The target is an NAD(P)-dependent oxidoreductase from Actinomycetes.

Target sequence: MANGLAKAGVSRLVWVGLASLVATEDGTPLMDTPGYPQEYRGFFLAHAAAVEVFANSELDWVSIAPAGDFEHENPERTGTYRVVPASADSRISYADLALALIDEIDEPRHHQALLGIAPE

Starting nanobody, numbered sequentially along the chain: QVQLVESGGGLVQAGGSLRLSCAASERTSSIKVMGWFRQAPGKEREFVAAIKIIVGVADYADSVKGRFTISRDNNKNTISLQMNSLKPEDTAVYYCAAGSNPLDYRLSREYDHWGQGTQVTVSS

Structure prediction before any mutation:
């Protein structure tokens, strides 16, 4: 994928990533913290491998993920977000995460990073 | 050129703990994995643990899994190895290494930068 995107003249890659891969405050990926559910670990590791492919490319990439999880019940848009370390209890709406995604497309501020996004 | 400096080695009783640290002189985009290898007298250098710098995923040799924990501090370009439940068989010179290939991180030849090593001695 990364090689094909570069051949097409695309230089910036922004995508919705997994909270499980985002670093907590001490630098540990969320999936490696005590008590984090392990039944989908193989899926998380496959996504980590995909990130390594992008990291070995010339692409200017950034991953935008919830700091913990999406709010699935009664999600509401607050119109705000901030970049924070991962936390299993953090929740964000799809709409608020999309603000971070659009901002990084329109005005790149973060590069070669796995971001965690939370409401302000 | 990247310089790697190990610290934290020493003498410890069996069952004890030590924490090794490795500081890199600079962060470069070419360093994708850092890890620890060890070499006991008369033996070949063997893989101990590695951590992928970008995603933070770690892997361990079977002989140390559950006892050793590798971690990173990206703000200080430092990795650490917490060694618990140490055994006499863990006695070795421990080397920090850094490389550009996160897929073949168990192979010492895939690492471009090496520290001078720190001695860990576990007495019975």
């Amino acid at each position: 994928m990364a090689n094909g995107l570069a051949k097409a003249g695309v230089s910036r890659l922004v995508w919705v990533g997994l909270a499980s891969l985002v670093a907590t405050e001490d630098g540990t990926p969320l999936m490696d913290t005590p008590g984090y559910p392990q039944e989908y670990r193989g899926f998380f590791l496959a996504h980590a491998a995909a990130v390594e492919v992008f990291a070995n490319s010339e692409l200017d990439w950034v991953s935008i993920a919830p700091a913990g999880d999406f709010e699935h019940e009664n999600p509401e848009r607050t119109g705000t977000y901030r970049v924070v370390p991962a936390s299993a209890d953090s929740r964000i709406s799809y709409a608020d995460l999309a603000l971070a995604l659009i901002d990084e497309i329109d005005e790149p501020r973060h590069h070669q990073a796995l971001l965690g996004i939370a409401p302000e | 050129q990247v310089q790697l400096v190990e610290s934290g080695g020493g003498l410890v009783q069996a069952g004890g703990s030590l924490r090794l640290s490795c500081a890199a002189s600079e962060r470069t985009s070419s360093i994708k994995v850092m890890g620890w290898f060890r070499q006991a007298p008369g033996k070949e250098r063997e893989f101990v643990a590695a951590i992928k710098i970008i995603v933070g995923v770690a892997d361990y040799a079977d002989s140390v899994k559950g006892r050793f924990t590798i971690s990173r501090d990206n703000n200080k370009n430092t990795i650490s190895l917490q060694m618990n439940s140490l055994k006499p068989e863990d006695t070795a010179v421990y080397y920090c290494a850094a490389g550009s290939n996160p897929l073949d991180y168990r192979l010492s030849r895939e690492y471009d930068h090496w520290g001078q090593g720190t001695q860990v001695t576990v007495s019975s």

All structures and binding outcomes here are computed predictions, not measurements.

Trial 1 swaps V57→A into the starting design, the first baseline, and is predicted to impair binding. The binder's V57, in CDR2, rests against L45 on a target helix; with alanine, the complex can no longer be modelled with confidence. The shorter side chain probably cannot reach the leucine. V57 stays.

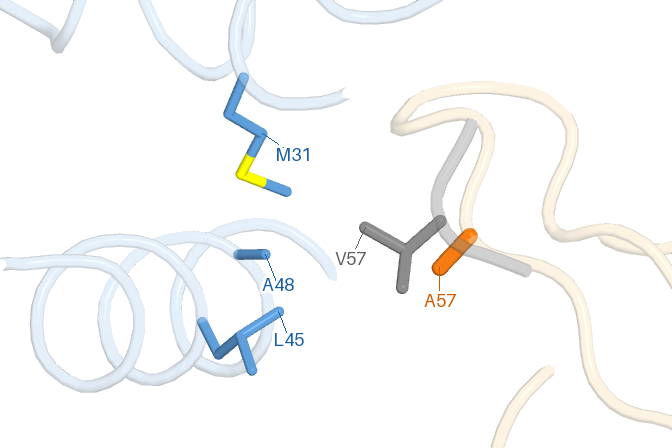
V57→A beside target M31, L45 and A48, with the old side chain gray, the new one orange and target residues blue. In every panel, a dashed line is a polar contact in that particular model; a bond that most other predictions lack is treated as absent in the text.

Introduced in trial 2, V55→Y is a predicted setback for binding. This CDR2 valine fits against A48, V51 and E52 on the same target helix, whereas the tyrosine variant has no reliable placement. The ring may be too large for a site that accommodates a small branched side chain, and the baseline is unchanged.

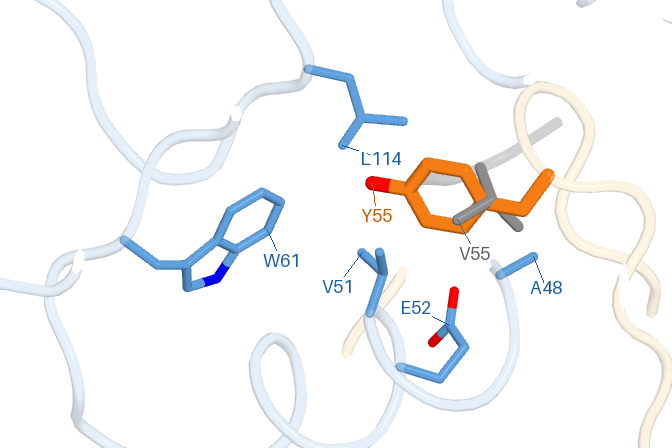
V55→Y with target A48, V51, E52, W61 and L114.

In trial 3, the binder bearing S29→F + L103→F is predicted to outperform the baseline. Neither original residue makes a lasting contact. Now F29, in CDR1, lies against target Q112, and F103, in CDR3, meets target A49 and E52. Both rings plausibly bury surface that was going unused, though their contributions cannot be separated. Both enter the baseline.

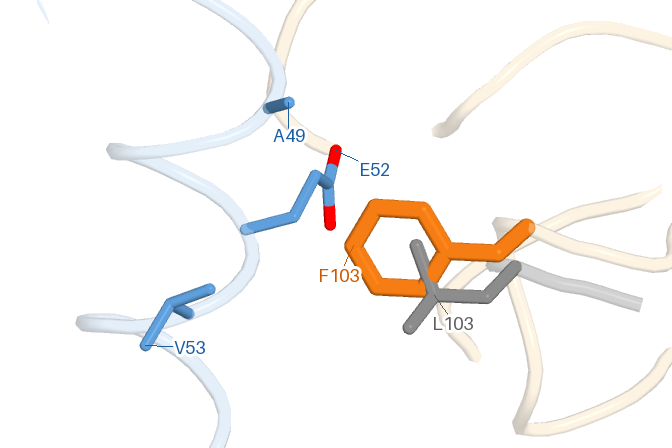
L103→F with target A49, E52 and V53.

The predicted binding outcome for V55→T in trial 4, with the baseline as the point of comparison, is a gain. Threonine keeps valine's contacts with target A48, V51 and E52 and adds a hydrogen bond to E52. The two side chains have nearly the same shape, so exchanging a methyl for a hydroxyl seems to supply a polar partner without disturbing the fit. T55 is carried forward.

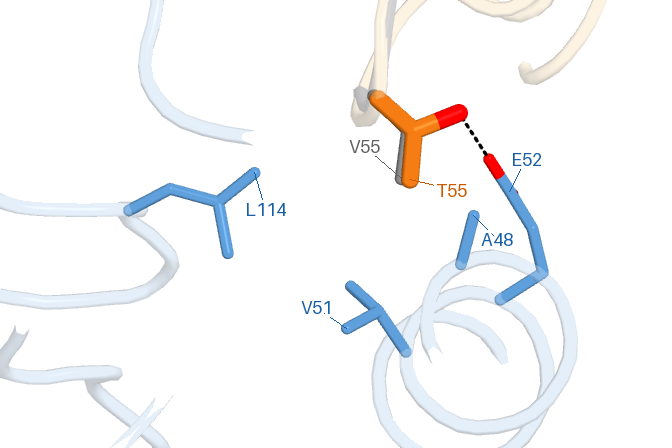
V55→T with target A48, V51, E52 and L114.

Swapped in for trial 5, G56→D sharply impairs predicted binding. The CDR2 glycine only grazes target P29 and D32, yet replacing it leaves the binding mode uncertain. Glycine may allow a backbone turn or a close approach that other residues hinder, and a carboxylate near the target's D32 could add repulsion. G56 remains.

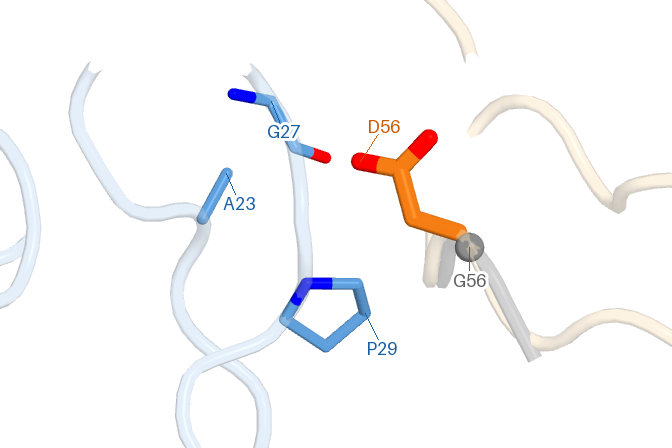
G56→D with target A23, G27 and P29.

Introduced together in trial 6, K32→T + I54→R are a major setback for predicted binding. In the baseline, K32 of CDR1 touches target A55, and I54 of CDR2 sits against target A55 and W61. The variant finds no dependable position. Shortening the lysine could cost a contact, and arginine puts a charge against nonpolar surface, but either substitution could be responsible. Neither is kept.

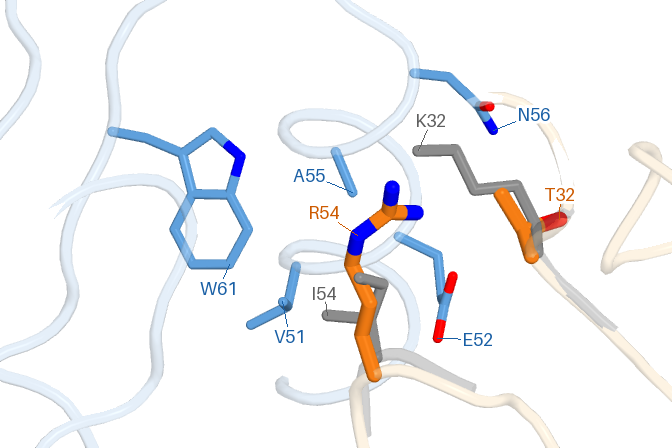
I54→R + K32→T laid onto the baseline pose, with target V51, E52, A55, N56 and W61.

The binder bearing T55→N, in trial 7, is expected to underperform the baseline by a wide margin. Threonine's fit against target A48, V51 and E52, and its bond to E52, give way to an unresolved interface. Asparagine can also form hydrogen bonds, so polarity alone appears insufficient. Together with the tyrosine result, this points to the compact, beta-branched shape that valine and threonine share. T55 stays.

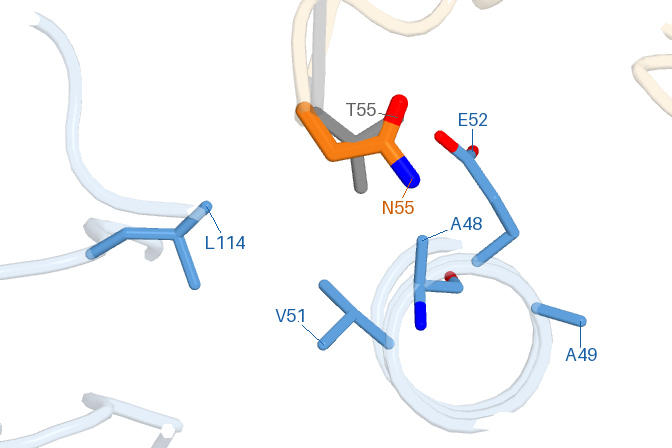
T55→N laid onto the baseline pose, with target A48, A49, V51, E52 and L114.

For I54→N in trial 8, the computed binding outcome is a large loss. Without the isoleucine against target A55 and W61, no convincing complex emerges. Changing this position alone is thus enough to do the damage. Both the amide here and the earlier arginine fit the inference that this patch needs a hydrophobic partner, and I54 is retained.

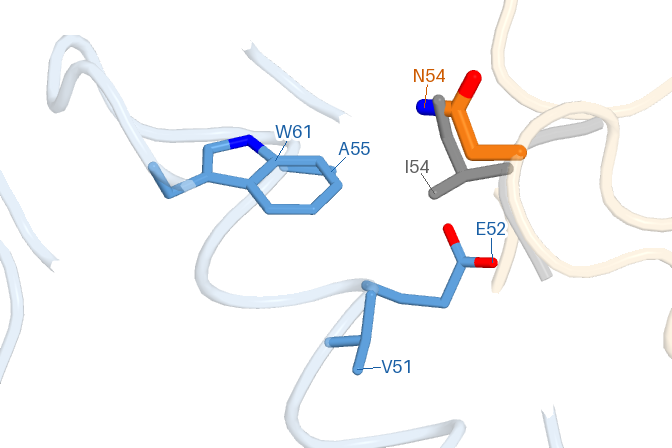
I54→N laid onto the baseline pose, with target V51, E52, A55 and W61.

Trial 9 swaps in G56→N + S100→V, which is predicted to weaken binding. The binder's N56 forms a hydrogen bond to the backbone of target G27 and leans on target P29, while CDR3 position 100 only brushes the target's N56, as serine or as valine. However, the binder shifts: its V57 leaves target L45, and its R72 loses its own bond to the G27 backbone. The new contacts apparently do not repay those losses. Neither substitution can be singled out, and both are dropped.

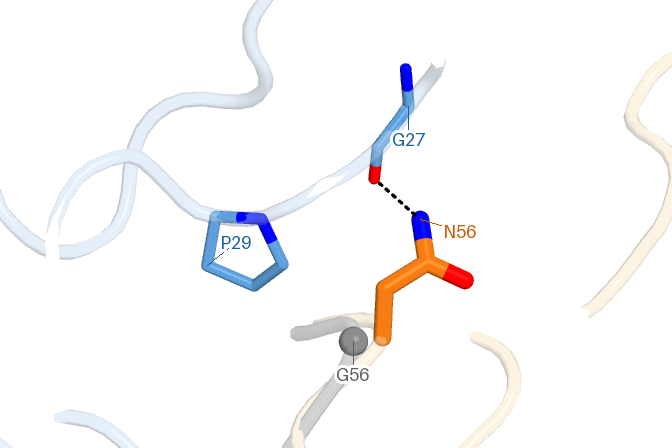
G56→N with target G27 and P29.

Introduced in trial 10, V57→I is about neutral for predicted binding. Isoleucine keeps the contact with target L45 and reaches target M31, and the binder's F103 registers a contact with target A49. Set beside the alanine result, this suggests that valine already supplies enough hydrophobic bulk and that more contact need not help. The baseline keeps V57.

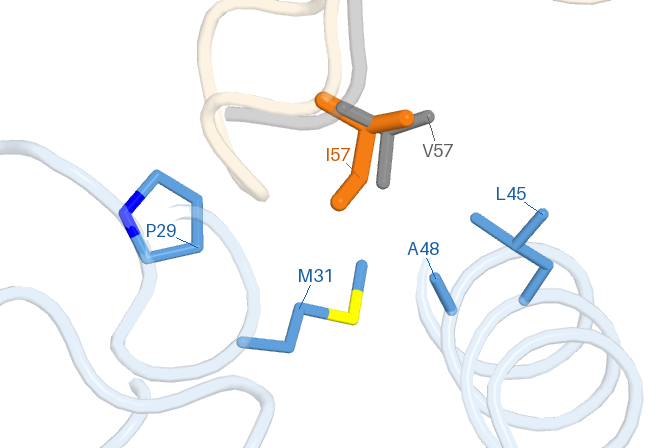
V57→I with target P29, M31, L45 and A48.

In trial 11, the binder bearing T55→S + G56→Q falls far below the baseline in predicted binding, and its placement becomes unreliable. Serine retains a hydroxyl that could bond to target E52, but lacks the methyl that presumably helps threonine fit against target A48 and V51. Glutamine adds bulk where glycine skims target P29 and D32. The blame cannot be divided, although every variant that replaces G56 has fared worse. Both are discarded.

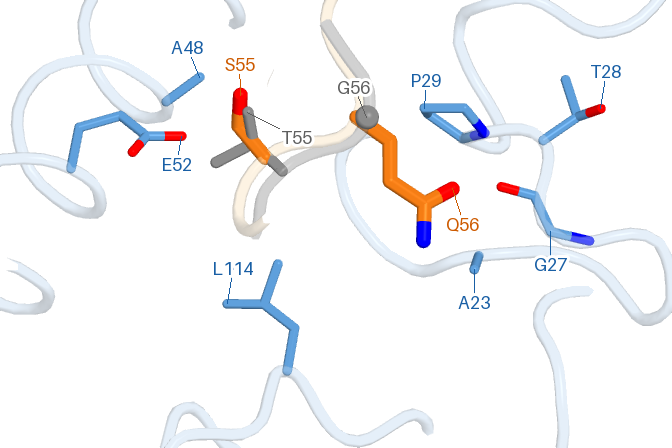
T55→S + G56→Q laid onto the baseline pose, with target A23, G27, T28, P29, A48, E52 and L114.

The predicted binding outcome for K52→F in trial 12 is a large gain. The CDR2 lysine lies against target E52 without forming a salt bridge. Phenylalanine keeps that contact and also covers target A48 and A49, whose small side chains probably leave a flat, nonpolar surface well suited to a ring.

The binder settles into a shifted position. Its F29 reaches target S57, its K32 meets target E52, and its I53 backbone forms a hydrogen bond to that glutamate. In exchange, T55 no longer nestles against E52, V57 leaves target L45, and R72 gives up its bond to target G27. Those last two losses also occur in trial 9, so neither contact appears essential in itself. F52 joins the baseline.

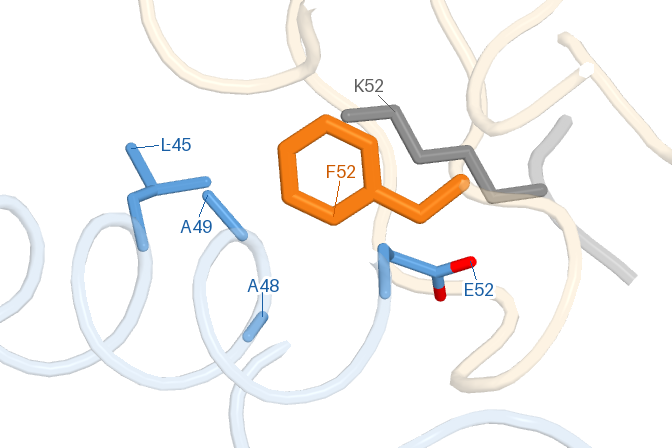
K52→F with target L45, A48, A49 and E52.

Swapped in for trial 13, A58→T + F103→N reduces predicted binding. At CDR2 position 58, threonine preserves the backbone hydrogen bonds to target D32 and R41 and adds a bond to D32. But where F103 covers target A49 and A50, asparagine hardly reaches A49, and the binder's D59 loses its salt bridge with target R41. These losses likely outweigh the new bond, though T58 is not tested alone. Neither substitution is adopted.

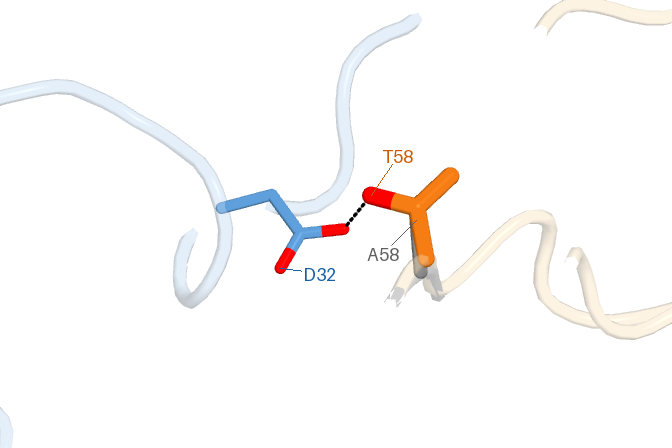
A58→T with target D32.

Introduced in trial 14, F103→P is a severe setback for predicted binding. Proline still touches target A49 but gives up A50. As with asparagine, a smaller residue covers less of the alanine surface, and proline may also constrain the CDR3 backbone unfavorably, which could account for the size of the drop. F103 remains.

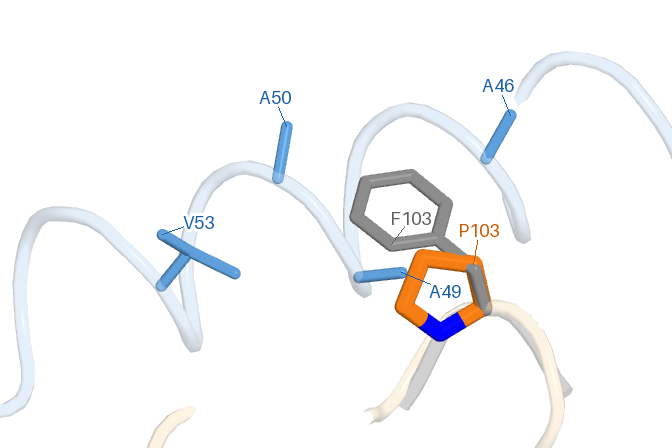
F103→P with target A46, A49, A50 and V53.

The binder bearing P102→F, in trial 15, is predicted to underperform the baseline heavily. This CDR3 proline sits against target A49, E52 and V53, and the variant cannot be placed with any certainty. A phenyl ring may not fit so close to the helix, or the loop may depend on proline's rigidity. P102 is kept.

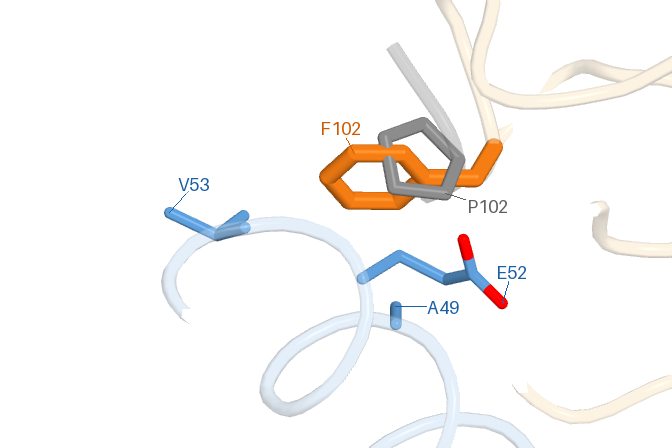
P102→F with target A49, E52 and V53.

The best design is the baseline from trial 12, carrying S29→F + K52→F + V55→T + L103→F. Its interface is confidently modelled, and it is predicted to bind far better than the starting nanobody.

Final sequence: QVQLVESGGGLVQAGGSLRLSCAASERTFSIKVMGWFRQAPGKEREFVAAIFIITGVADYADSVKGRFTISRDNNKNTISLQMNSLKPEDTAVYYCAAGSNPFDYRLSREYDHWGQGTQVTVSS

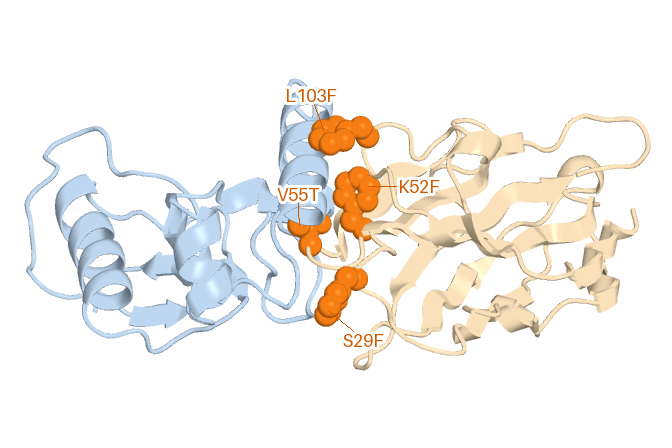
The final complex, with the target pale blue, the binder pale orange and side chains that differ from the start as orange spheres.

Against this target, the predictions favor hydrophobic coverage of the helix from L45 to V53, with hydrogen bonds to its E52. On the binder, that means phenylalanine at 52 and 103 over the target's alanines, with P102 close alongside. Position 54 favors isoleucine against target A55 and W61, and position 55 a small beta-branched residue, best of all threonine, which bonds to target E52 along with the backbone of binder residues 53 to 55. Glycine suits 56, and valine or isoleucine suits 57, though these were compared only before F52 shifted the binder. At the edges, the binder's A58 backbone and D59 hold target D32 and R41, while F29, never tested alone, rests on target S57 and E58.

The predictions disfavor polar or charged residues at 54, tyrosine or asparagine at 55, side chains at 56, a large ring at 102, and shrinking 57 or 103. An added hydrogen bond is predicted to help where the existing fit survives, but not in the variants that give up packing to go with it.